# Side-chain swaps in a minibinder against a HEPN domain protein

The target is a HEPN domain-containing protein from Methanobrevibacter.

Target sequence: MKIDKYPQYRLYKFTKLLNINKEKFQKPYTGKRAVNGTIVNRAYYSAYSYALLWLEEHEFKPKKKWEFKVEGEEYKTEHQQVRDALDELNYHKTSRKLFQLHELRKRADYKMFNPLTDEDVADSIKYMNEIFDELKLKKL

Starting minibinder: SEEVEEELEALQDRFEDAFFALHEDPSPETAAALRETMERLGEVSAERSESRRRRAFGRFIGEVLAALGDDASPEAVFEAAGAVAVRLVLLQQ

Computed backbone of the complex, before any changes:
């Protein structure tokens, strides 16, 4: 199979394909907000899952919800844990980009009455590309 | 059922592969492969899934294919498939 074996790269390529062709997909079958929201959603999950894969090479494994009660620690979502791990490894700019991309994804998924502009999409793609460029896997 | 869900996952992977293939090489052959995959994904989703949202997705594909017609160009098939791809992502949210 010529498609990348890693689901994270497959998702990255799919996100770019949607973005390159986004105007073609708006009519007659669907609308601009749906297309833009989908691209933002896919960009975030692409970058997040790639960051998690990169962090596995750095011995990071996010805690599940039930594991927090054992240690008396304040609960953190897996999304927050990934960003905190990047910060601990001094990837502060990468962590900030993932945070901004996550905020865009939350708007795309949960604020459906709010506009999601072509600039928001472009920002999402830019953050995704930068995160992939900044986090280089050794096993590739 | 578990068997239906496995088939749907395989069809979604095939859809993505065929979608990429048409994008890379627009031709009657790649368009036919993508149309065939959409037909199968639509049928299984509409007829065999217990999920109302999945069945609605299957019916959406059926409507898209009906509107597209049998003689659609590779470009028209690609545009239709893009709309299906968007709906598939929305289904999974």
């Amino acid at each position: 199979m010529k498609i990348d074996k890693y689901p994270q790269y497959r998702l990255y390529k799919f996100t770019k394909l949607l973005n390159i062709n986004k105007e073609k997909f708006q009519k007659p079958y669907t609308g601009k907000r749906a297309v833009n929201g989908t691209i933002v959603n896919r960009a975030y999950y692409s970058a997040y899952s790639y960051a998690l894969l990169w962090l596995e090479e750095h011995e990071f494994k996010p805690k599940k919800k039930w594991e927090f009660k054992v240690e008396g620690e304040e609960y953190k979502t897996e999304h927050q844990q990934v960003r905190d791990a990047l910060d601990e490894l001094n990837y502060h700019k990468t962590s900030r980009k993932l945070f901004q991309l996550h905020e865009l994804r939350k708007r795309a998924d949960y604020k459906m009455f709010n506009p999601l502009t072509d600039e928001d999409v472009a920002d999402s793609i830019k953050y995704m590309n930068e995160i992939f460029d900044e986090l280089k896997l050794k096993k590739l | 059922s578990e068997e239906v869900e496995e088939e749907l996952e395989a069809l979604q992977d095939r859809f993505e592969d065929a979608f990429f293939a048409l994008h890379e090489d627009p031709s009657p052959e790649t368009a036919a492969a993508l149309r065939e995959t959409m037909e199968r994904l639509g049928e299984v989703s509409a007829e065999r899934s217990e999920s109302r949202r999945r069945r609605a997705f299957g019916r959406f594909i059926g409507e898209v294919l009906a509107a597209l017609g049998d003689d659609a160009s590779p470009e028209a098939v690609f545009e239709a498939a893009g709309a299906v791809a968007v709906r598939l992502v929305l289904l999974q949210q």

Every structure and binding outcome described here is computed rather than measured.

## 1. F19→Y

The starting design is our parent, and its F19, on helix 1, rests against target F14, L17 and F25. The predicted outcome of F19→Y is a large loss in target engagement. The candidate cannot be placed reliably on the target. Tyrosine adds only a hydroxyl, so this greasy patch probably lacks either the room or a polar partner for it.

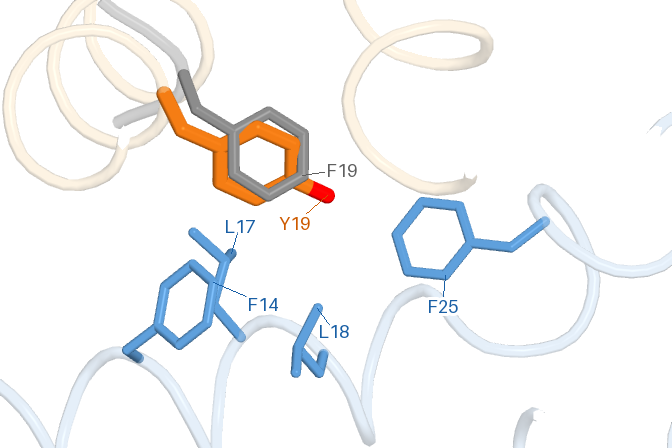
F19→Y, with the old side chain gray, the new one orange, and target F14, L17, L18 and F25 blue. Only one of the repeated predictions is pictured each time, with dashes for its possible hydrogen bonds; some don't hold up in repeat predictions, and the text doesn't count them.

## 2. F78→M

Binder F78, on helix 4, lies against target L17, N21 and F25. Computed binding for the methionine candidate seems far weaker than for the parent. M78 only grazes F25, suggesting that a slim chain cannot cover the surface the ring did.

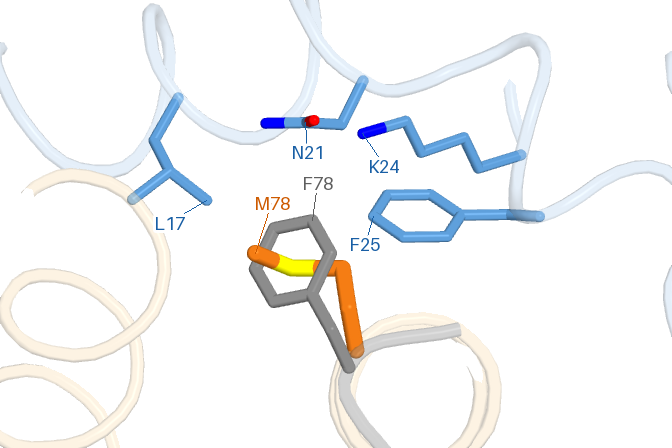
F78→M beside target L17, N21, K24 and F25.

## 3. V89→Q

Further along helix 4, V89 meets target T38 and R42. Our model suggests that V89→Q hinders recognition. Glutamine keeps both contacts, reaches target F14 and hydrogen-bonds to R42, so the contacts don't explain the loss. Partly burying an amide may cost more than the new bond repays.

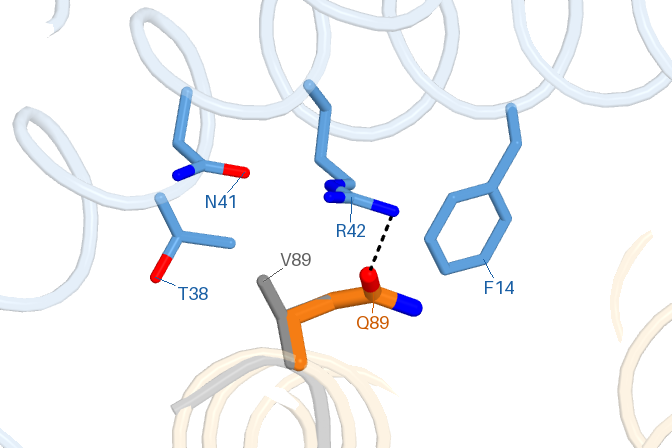
V89→Q with target F14, T38, N41 and R42.

## 4. D13→N

On helix 1, D13 is linked to target R10 by a backbone hydrogen bond. The predicted result of swapping in asparagine is essentially no change, and the parent stays. N13 hardly reaches R10. Perhaps the salt bridges that binder E16 and D17 make with that arginine are enough.

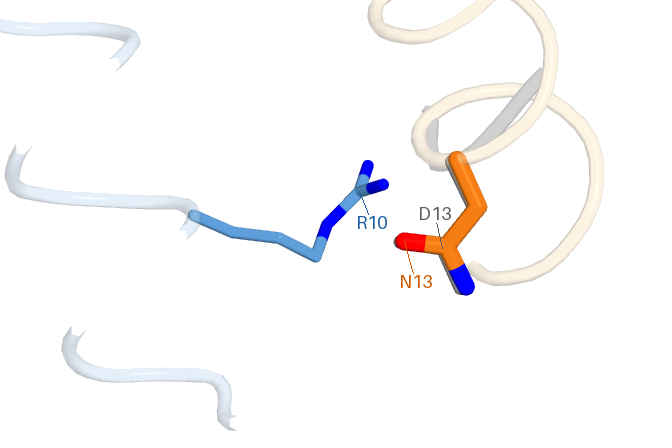
D13→N next to target R10.

## 5. F20→Y

Binder F20, also on helix 1, contacts target K13, F14 and L17. With tyrosine here, modelled affinity seems lower than the parent's. Y20 keeps K13 and L17 but loses F14, possibly because the ring shifts to accommodate its hydroxyl.

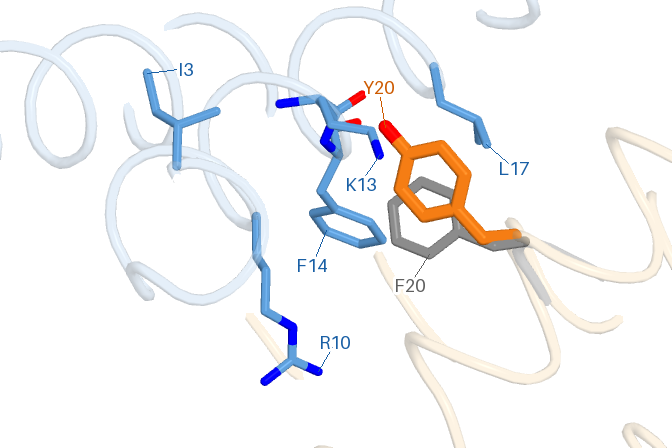
F20→Y among target R10, K13, F14 and L17.

## 6. G82→Q

G82, on helix 4, just brushes target F25. Our model suggests that G82→Q severely hinders recognition. No dependable bound arrangement emerges. Glycine probably lets this helix approach the target more closely than a long side chain would allow.

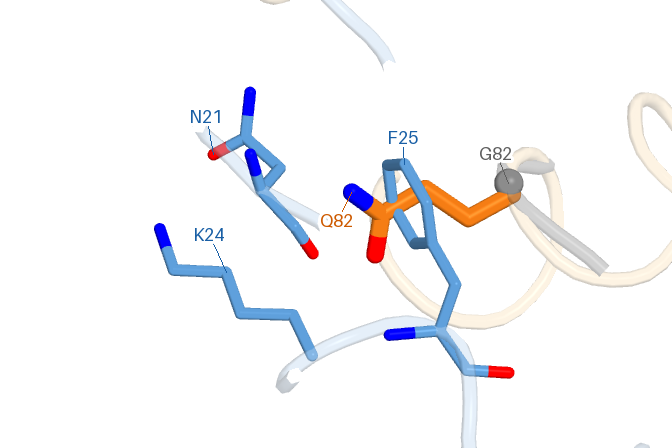
G82→Q laid onto the parent's pose, with target N21, K24 and F25.

## 7. F78→V

This swap puts valine in place of the binder ring that meets target L17, N21 and F25. The computed outcome is a large loss of engagement. The candidate's position becomes uncertain. Valine is likely too short to fill the space, and its β-branch is less suited to a helix.

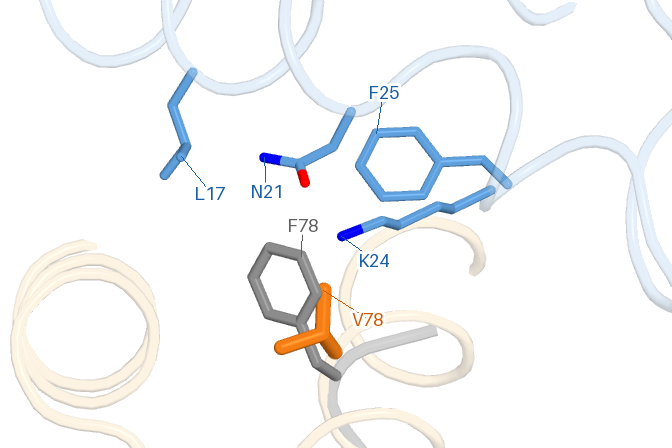
F78→V with target L17, N21, K24 and F25.

## 8. G82→L

Here leucine replaces the binder glycine that skims target F25. Predicted binding seems far weaker than for the parent. The model finds no convincing complex. Since polar glutamine and greasy leucine fare alike, size is the likely problem.

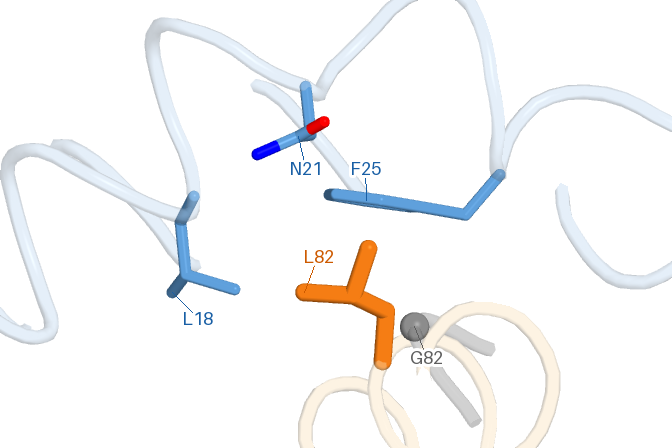
G82→L near target L18, N21 and F25.

## 9. V86→L

One turn further on, binder V86 nestles against target A34, V35 and T38. Our model suggests that leucine here greatly impairs recognition. The candidate has no trustworthy docking. Both residues are hydrophobic, which points to shape: the site may be too snug for a longer, differently branched chain.

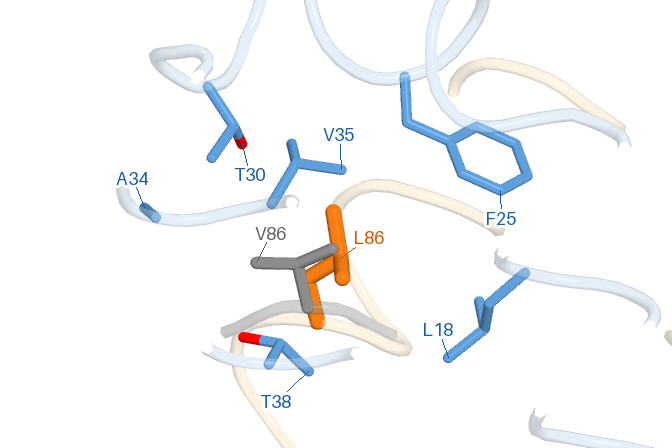
V86→L with target L18, F25, T30, A34, V35 and T38.

## 10. E75→K

Early in helix 4, E75 forms a salt bridge with target K24. The predicted outcome of reversing its charge is improved engagement, and E75→K is carried into the new parent. K75 makes no persistent target contact, so the contacts don't account for the gain. The salt bridge appears to have been dispensable.

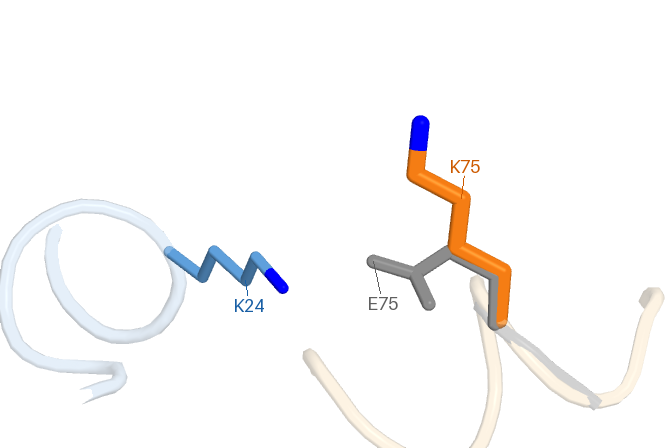
E75→K alongside target K24.

## 11. F78→Y

This candidate adds a hydroxyl to binder F78, which still contacts target L17, N21 and F25. Its computed affinity seems far below the parent's. The binding mode is no longer well defined. Taken with methionine and valine, this suggests the site needs both phenylalanine's shape and its nonpolar tip.

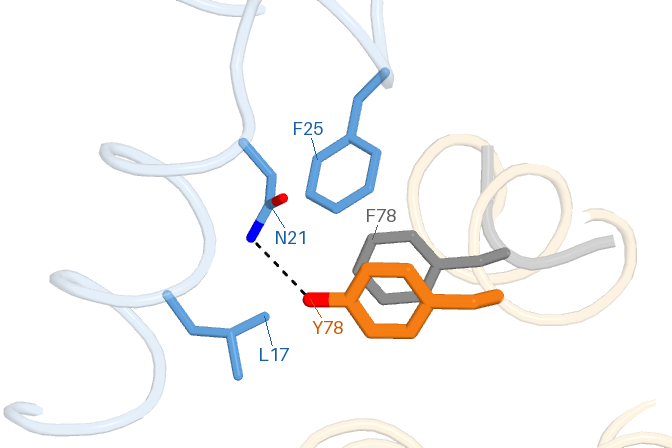
F78→Y beside target L17, N21 and F25.

## 12. A80→Y

A80, on helix 4, touches Y29 in a target loop. Our model suggests that A80→Y strongly hinders recognition. Y80 contacts target P28 as well as Y29, and binder V86 picks up target T30. These added contacts don't explain the loss, though the bulky ring may disturb how the helix sits against the loop.

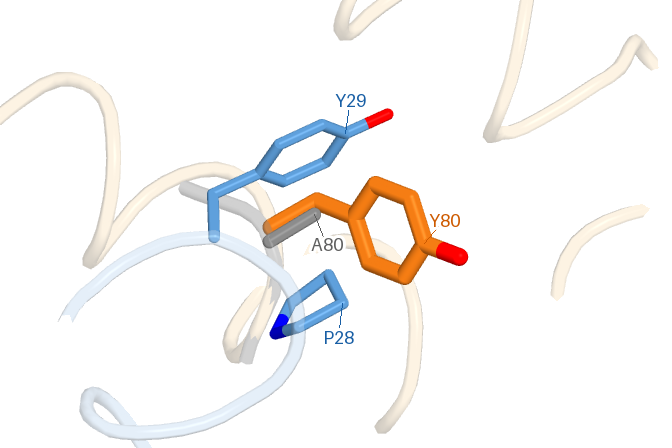
A80→Y with target P28 and Y29.

## 13. F19→M

Methionine now replaces binder F19, the ring against target F14, L17 and F25. The predicted result is better engagement, so the parent now carries F19→M along with E75→K. M19 keeps the same partners. Nearby, binder E16 gains contact with target F14, and binder D13 picks up a salt bridge and a backbone hydrogen bond to target R10. A flexible, nonpolar chain may let helix 1 settle more comfortably than either aromatic ring does.

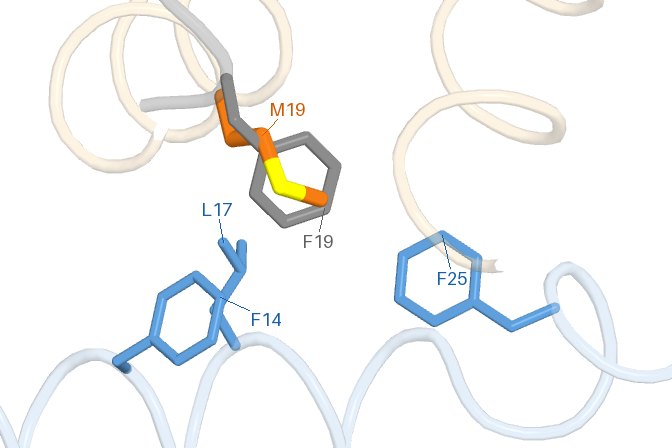
F19→M among target F14, L17 and F25.

## 14. E79→K

On helix 4, E79 leans against target K24. Modelled binding for the lysine candidate seems stronger than for the parent, and this swap is kept too. K79 only brushes target K24, F25, K27 and Y29. Binder A83 gains target T30, while D13 loses its salt bridge to target R10. A small repositioning toward the loop might be responsible, since the lysine's own contacts explain little.

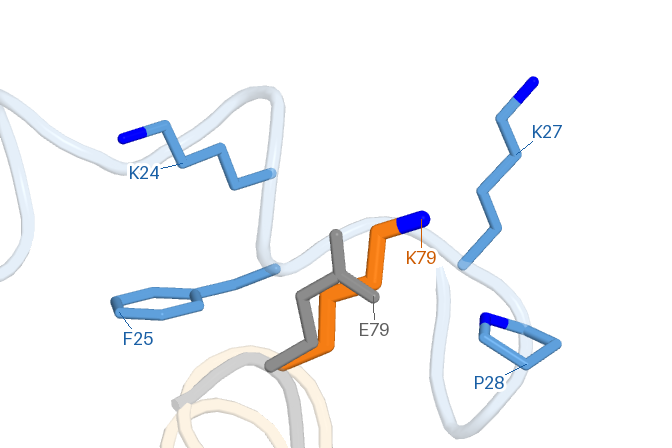
E79→K with target K24, F25, K27 and P28.

## 15. A83→K

Binder A83, midway along helix 4, sits against target Y29 and T30. Our model suggests that A83→K badly hinders recognition. The lysine lands near the like charge of target K27. Binder V64, on helix 3, and A80 both lose target Y29, and binder M19 loses target F25. Repulsion and added bulk probably push the binder away from the loop.

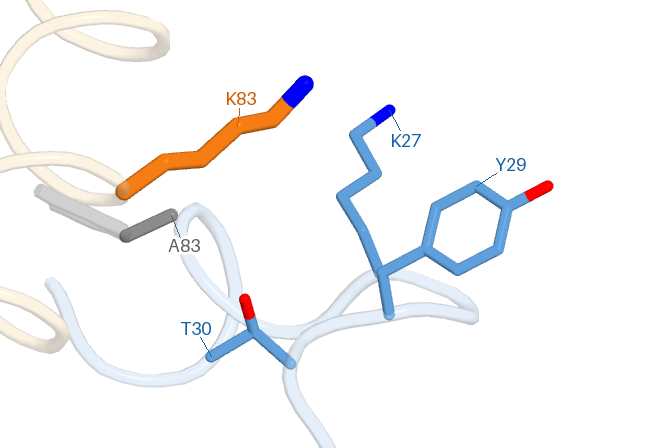
A83→K near target K27, Y29 and T30.

## 16. M19→R

In the current parent, M19 contacts target F14 and F25. The predicted outcome of M19→R is a large loss of engagement. No reliable complex is found. Arginine is flexible, as methionine is, but it would presumably bury a charge in a hydrophobic patch.

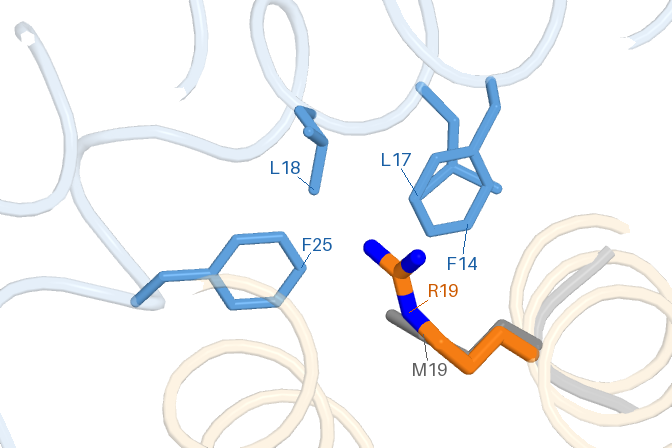
M19→R laid onto the parent's pose, with target F14, L17, L18 and F25.

## The final design and what the target wants

The best design carries F19→M, E75→K and E79→K. It is predicted to bind far better than the start, with a confidently modelled interface.

Final sequence: SEEVEEELEALQDRFEDAMFALHEDPSPETAAALRETMERLGEVSAERSESRRRRAFGRFIGEVLAALGDDASPKAVFKAAGAVAVRLVLLQQ

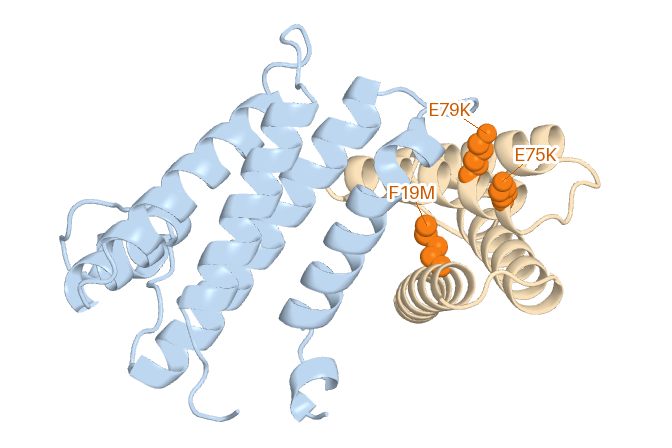
The whole final complex, with the target pale blue, the binder pale orange and the side chains that differ from the start as orange spheres.

The predictions favor closely fitted nonpolar side chains over the target's F14, L17 and F25. On the binder, that means methionine at 19 and phenylalanine at 20 and 78. Tyrosine is disfavored at all three, as are arginine at 19 and the smaller methionine or valine at 78.

Along the rest of helix 4's contact face, they favor compact residues: glycine at 82, alanines at 80 and 83 against the target's Y29 loop, and valines at 86 and 89 around target T38. Every enlargement tried at these positions weakens predicted binding, even when it adds contacts.

Charge preferences depend on position. Binder E16 and D17 pair with target R10, while binder H23 and Q93 hydrogen-bond to target N21 and D109 respectively, though no swap tests these four. Position 13 tolerates neutral asparagine. The predictions favor lysine over glutamate at 75 and 79, where it makes little target contact, but disfavor it at 83, close to target K27.